The target is a bacterial anti-sigma factor antagonist.

Target sequence: MKVTTRQVDGVTILDLSGRITLGEGSVQLRDAVRDLLAKGQKQILLNLGDVNYIDSSGIGELVSAFTTVHNQGGDLKLLNLTKKVHDLLQITKLYTVFDIKDDEASAIASFAR

Starting nanobody, numbered sequentially rather than by an antibody scheme: EVQLVESGGRLVRTGGSLRLSCAASGSISSIGAMGWFRQAPGKEREVVALIHVADGTTWHADFVKGRFTISRDNAKNTVYLQMNSLKPEDTAVYYCAASTMSERLAYWGQGTQVTVSS

Every structure and outcome here comes from a computed prediction, and none from a measurement.

Round 1. What does R104P do in the binder's CDR3 loop? The arginine lies against target F66, T96, V97 and F98, and hydrogen-bonds to the backbone of Y95 and T96.

Prediction: Binding is about unchanged, so the starting design remains the reference, the best so far and the base for each new variant. Proline gives up the hydrogen bonds but touches target F66, V97, F98 and D99. Its rigid ring may compensate by steadying the loop against this largely nonpolar patch.

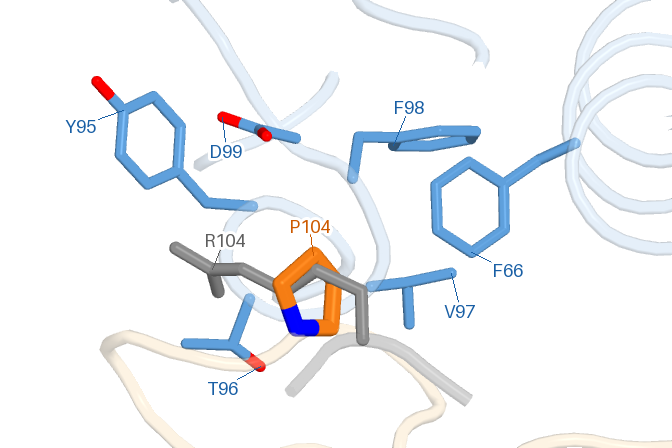
R104P beside target F66 and Y95 to D99, with the old side chain in gray, the new one in orange and target residues in blue. Throughout, dashed lines are the polar contacts of just the one model drawn; the text counts only contacts that most of the models share.

Round 2. How does G32A/S99D fare? Binder G32, in CDR1, has no lasting contact with the target, while S99, in CDR3, hydrogen-bonds to the backbone of target T96.

Prediction: The pair is predicted to bind worse, and the model cannot place it reliably. Aspartate may be a poor substitute for a hydroxyl that can donate a hydrogen bond, though the alanine could also contribute.

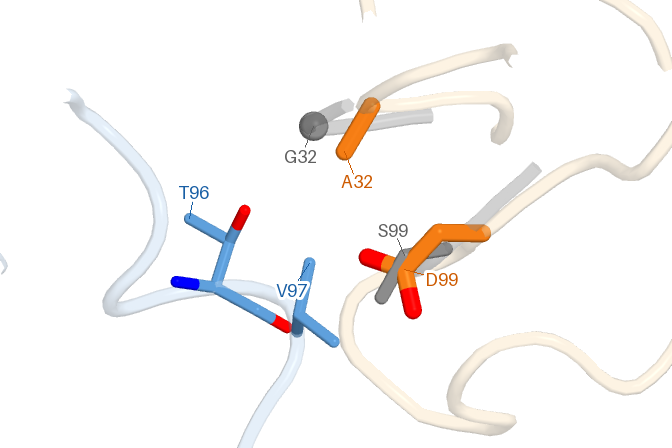
G32A/S99D with target T96 and V97.

Round 3. What about L105F, which puts an aromatic ring where a CDR3 leucine meets target F66 and V97?

Prediction: The model finds little difference. Phenylalanine keeps both contacts and adds target T67, and binder V47 gains a backbone hydrogen bond with target S64. Meanwhile binder E44 and R104 lose their packing against target R34 and T96, respectively, so the changes may cancel. The reference keeps its leucine.

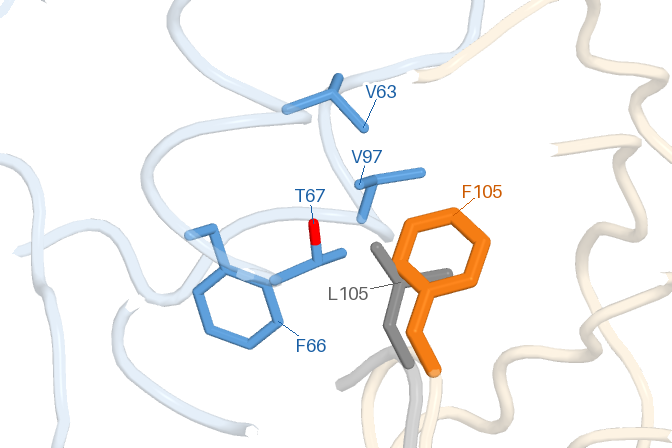
L105F with target V63, F66, T67 and V97.

Round 4. What happens when both neighbors change, in R104I/L105M? The two original residues rest against target F66 and V97, and the arginine also bonds to the target's backbone.

Prediction: This variant is less likely to bind, by the model, and has no dependable bound structure. Lost hydrogen bonds are an incomplete explanation, since proline does without them. The shape of either new side chain may be the trouble.

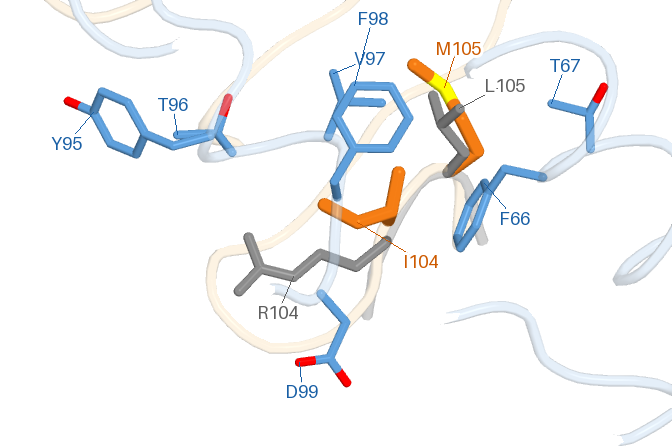
R104I/L105M overlaid on the reference pose, with target F66, T67 and Y95 to D99.

Round 5. How does CDR2 respond to T57Y? The threonine sits against target T92 and K93, where a helix gives way to a loop.

Prediction: The result is a predicted loss, with no clear binding position. A plausible reading is that this spot accommodates a short side chain but lacks room for tyrosine's ring.

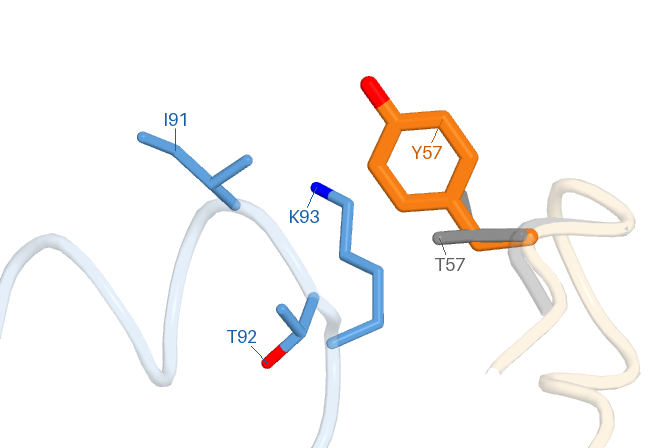
T57Y with target I91, T92 and K93.

Round 6. What comes of D55G/S99R? Binder D55, in CDR2, forms a salt bridge with target K93, and binder S99 bonds to the backbone of target T96.

Prediction: The variant is predicted to bind more weakly, and its contacts are uncertain. Glycine removes a charge pair, while arginine puts a long, charged chain in place of a small hydroxyl. Either could account for the loss.

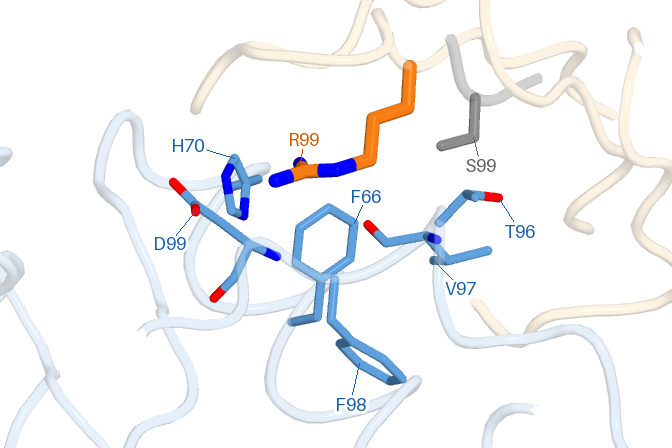
S99R with target F66, H70 and T96 to D99.

Round 7. What is the effect of H52E, an acid in place of the CDR2 histidine that touches target K93 and T96?

Prediction: It is predicted to bind worse, and no trustworthy complex emerges. An acid near a lysine sounds attractive, but target K93 already pairs with binder D55. A second negative charge may repel that aspartate, or the histidine's ring may be missed.

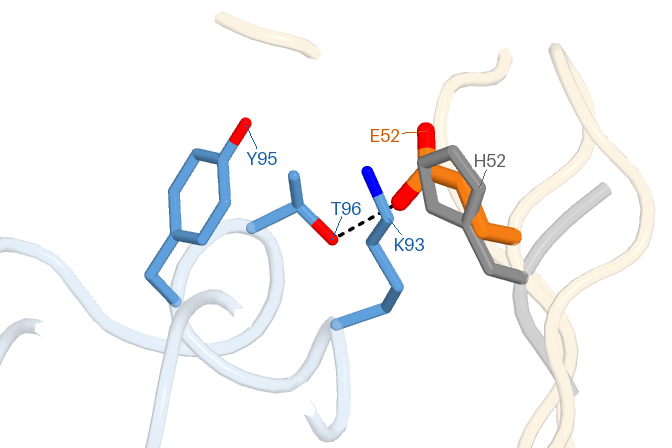
H52E with target K93, Y95 and T96.

Round 8. Where does G32E/R104P land? The binder's glycine has no regular partner, whereas its arginine spans target F66 and the stretch from Y95 to F98.

Prediction: It comes out roughly level with the reference and is not kept. Glutamate reaches target T96, and proline makes the same contacts as in round 1. Since proline alone is neutral, the glutamate seems to add little.

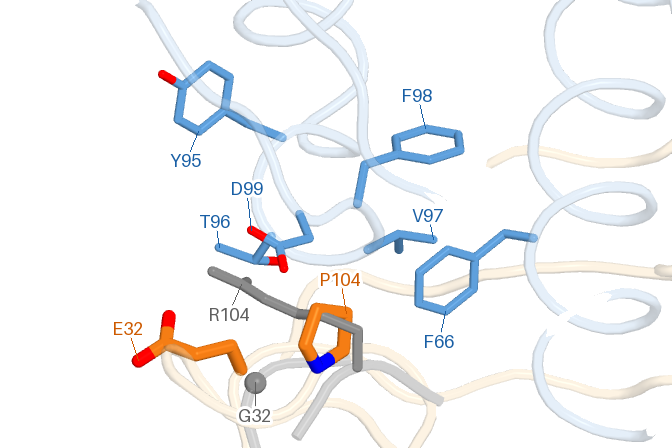
G32E/R104P with target F66 and Y95 to D99.

Round 9. What does G32Q do, placing an amide side chain at that same unengaged CDR1 position?

Prediction: This is a large predicted gain, and the variant becomes the reference. Glutamine rests against target T96. Glutamate reaches that residue too, so contact alone is not the explanation. A neutral amide may be easier to shield from water than a charged acid, although glutamate appears only alongside R104P.

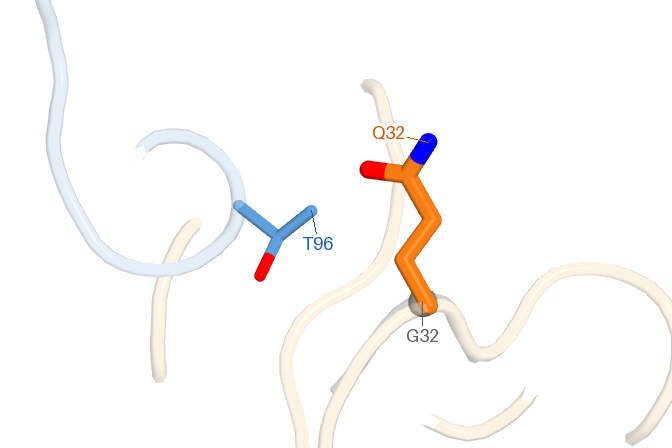
G32Q with target T96.

Round 10. With Q32 in place, how does H52R/R104F compare? Binder H52 touches target K93. Binder R104 covers target F66 and T96 to F98, now bonding to the backbone of T96 and F98.

Prediction: The pair is predicted to bind far worse, with no settled placement. Arginine at 52 may repel target K93, and phenylalanine cannot make the side-chain hydrogen bonds at 104, but their effects cannot be separated.

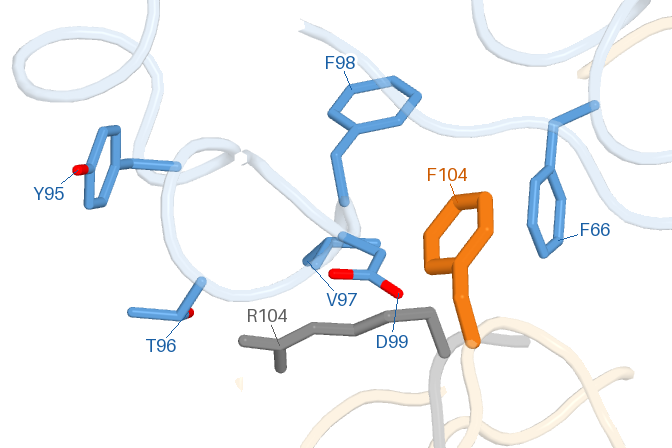
R104F with target F66 and Y95 to D99.

Round 11. What do two prolines, A54P/R104P, change? Binder A54, in CDR2, makes no sustained contact, while R104 lies along target F66 and T96 to F98.

Prediction: Expected binding hardly moves, and the reference stands. Binder P54 finds no steady partner, and P104 again meets target F66, V97, F98 and D99. Both loops appear to tolerate the restraint.

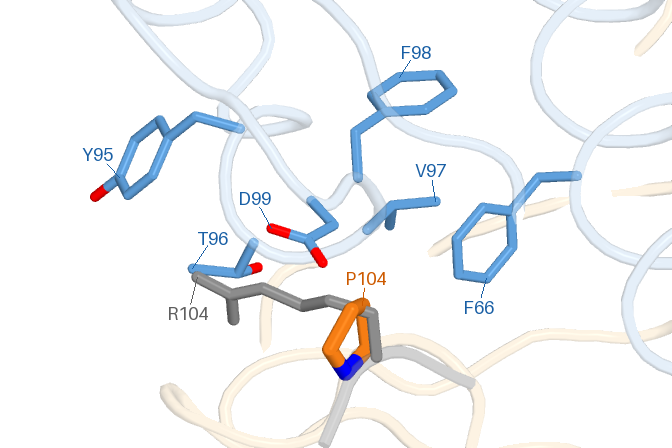
R104P with target F66 and Y95 to D99.

Round 12. What follows from S99L/R104Y, which replaces both CDR3 residues that hydrogen-bond to the backbone of target T96?

Prediction: By the model, binding is much less likely, and the new contacts cannot be read. Leucine has no hydroxyl and tyrosine has a very different geometry from arginine, so the loop may lose both polar anchors at once.

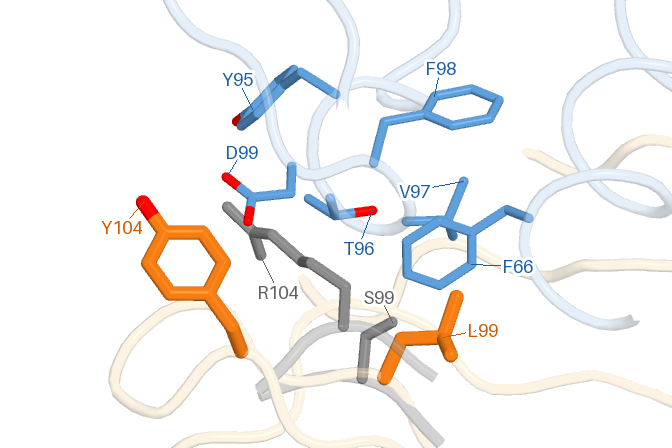
S99L/R104Y overlaid on the reference pose, with target F66 and Y95 to D99.

Round 13. What about A106G, which takes a methyl group from a CDR3 residue with no consistent target contact?

Prediction: The variant is predicted to bind more tightly and becomes the reference. Glycine has no regular partner either, so contacts do not explain the gain. Its backbone freedom might help the neighboring residues settle.

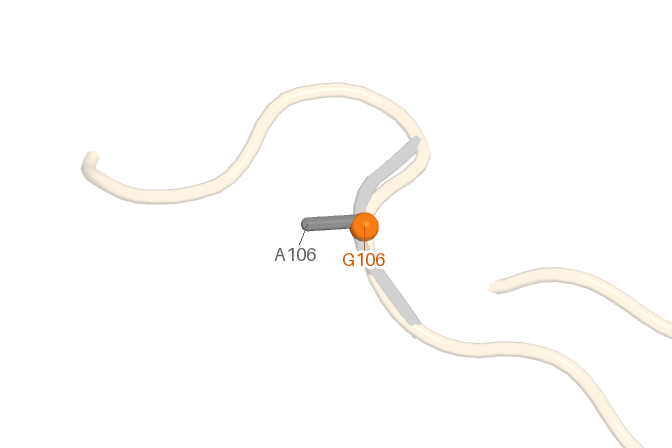
A106G, with no target residue near enough to draw.

Round 14. How does S99F fare on its own, exchanging the serine that bonds to the backbone of target T96 for an aromatic ring?

Prediction: A large predicted loss follows, without a reliable bound arrangement. This substitution isolates position 99 and suggests that it needs a small hydrogen-bonding side chain. That reading also fits the paired variants carrying aspartate, arginine or leucine there.

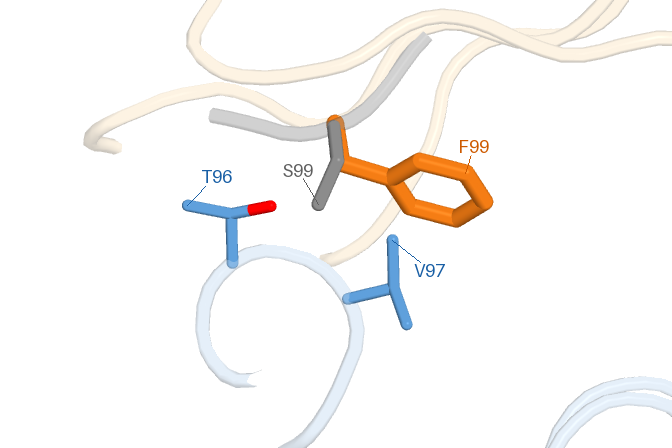
S99F overlaid on the reference pose, with target T96 and V97.

Round 15. What does L50I/E103R do? Binder L50, in CDR2, sits against target V63 and L94, while E103, in CDR3, has no stable partner on the target.

Prediction: The pair is predicted to bind better, and both substitutions join the reference. Isoleucine keeps leucine's contacts and adds target V97, while binder R103 stays unengaged. Binder D55 loses its packing against target K93 but retains the salt bridge. Isoleucine's branching may suit this hydrophobic patch, though the charge reversal could matter too.

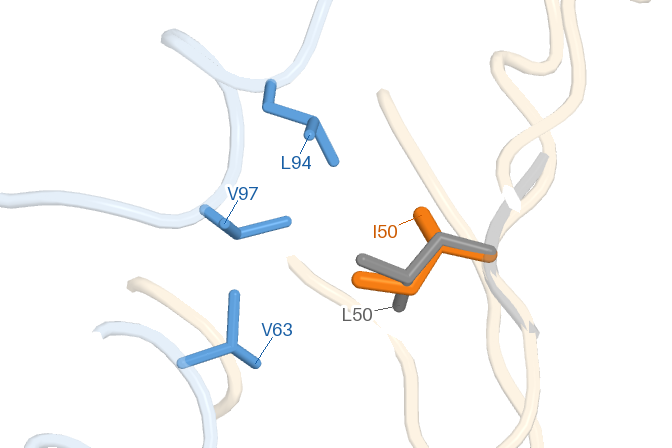
L50I with target V63, L94 and V97.

Round 16. How does L105F behave in this updated reference, where the leucine still touches target F66 and V97?

Prediction: This time it is predicted to bind far more weakly. The ring meets target T67 and V97 but leaves F66. Binder D62 gains a hydrogen bond to the backbone of target S57, and binder W108 touches and bonds to target N71. However, binder Q32 loses target T96, binder I50 loses target V97, and binder S99 loses its hydrogen bond. The larger ring seems to shift the interface, which may cost more than in round 3 now that Q32 and I50 are there to be displaced.

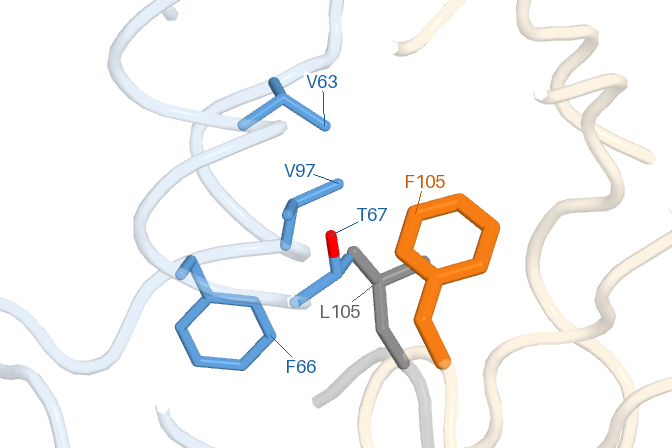
L105F with target V63, F66, T67 and V97.

Round 17. And L105V, which shortens that leucine facing target F66 and V97?

Prediction: The model rates it far less likely to bind and offers no firm placement. Valine is still hydrophobic, but it branches nearer the backbone and may not reach the patch. Together with phenylalanine, it suggests that shape matters here.

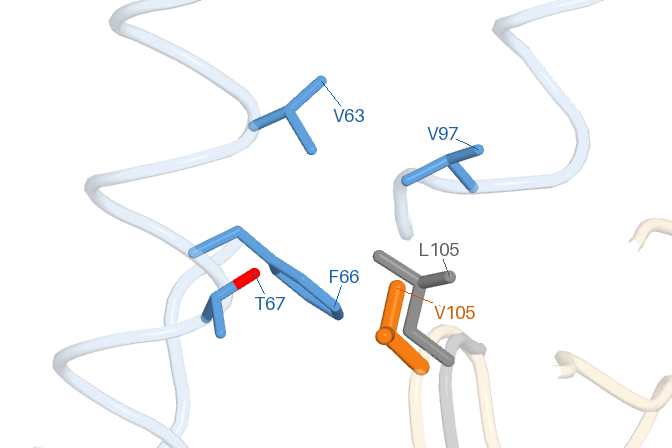
L105V with target V63, F66, T67 and V97.

Round 18. What results from Q32T/D55Q? The glutamine at 32 leans on target T96, and the aspartate at 55 pairs with target K93.

Prediction: The predicted loss is large, and the binding geometry is unresolved. Threonine may be too short to reach target T96, and a neutral glutamine cannot form the salt bridge. Either or both could be responsible.

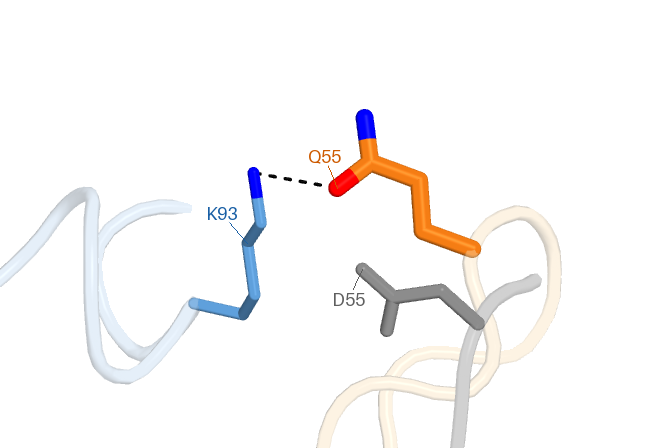
D55Q with target K93.

Round 19. How does S99A/R104P compare? Binder S99 touches target V97, binder R104 covers target F66 and T96 to D99, and both hydrogen-bond to the target's backbone.

Prediction: The pair is predicted to bind much worse. Alanine only grazes target T96 and V97, proline retains just F66 and F98, and binder E44 loses its packing against target R34. Proline's earlier neutrality points toward the missing serine hydroxyl, but the reference has changed since, and removing both anchors together may be what hurts.

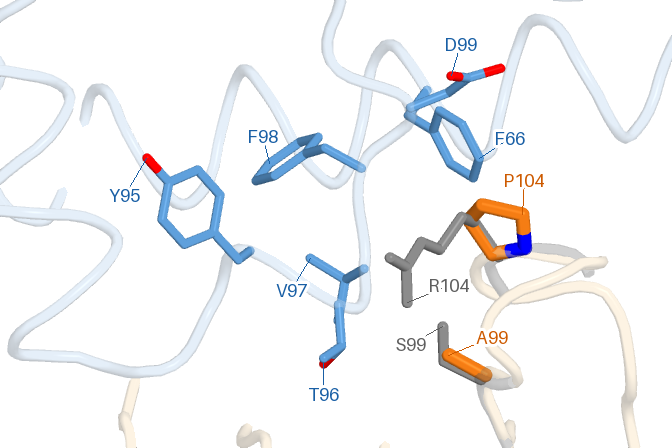
S99A/R104P with target F66 and Y95 to D99.

The best design overall is the round 15 variant, G32Q/L50I/E103R/A106G. It is predicted to bind far better than the start, with a confidently modelled interface.

Its sequence: EVQLVESGGRLVRTGGSLRLSCAASGSISSIQAMGWFRQAPGKEREVVAIIHVADGTTWHADFVKGRFTISRDNAKNTVYLQMNSLKPEDTAVYYCAASTMSRRLGYWGQGTQVTVSS

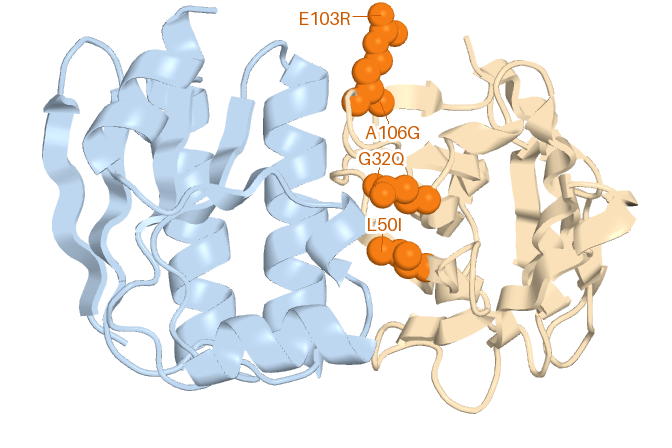
The whole final complex, with the target in pale blue, the binder in pale orange and side chains that differ from the start as orange spheres.

What does this target want from a binder? The predictions favor well-fitted nonpolar side chains on its helices: binder I50 against target V63, L94 and V97, and binder L105 against target F66 and V97. Binder F37, V47, W59 and W108 cover the target helix from I59 to T67, while binder E44 pairs with target R34, and binder W59 and D62 bond to target S56. These latter positions are never varied, so their importance is inferred from the modelled structure alone.

Along target T92 to F98, the predictions favor polar binder residues: a neutral glutamine at 32, histidine at 52, an acid at 55 for target K93, a compact threonine at 57 and a serine at 99 for the backbone of target T96. Arginine at 104 adds backbone bonds, though proline is tolerated in the variants that keep S99. Glycine at 106 helps without any steady contact, and I50 and R103 are supported only as a pair.

The predictions argue against bulk at binder positions 57 and 99, an acid at 52, a larger or smaller side chain than leucine at 105, and giving up the hydrogen bonds at 99 and 104 together.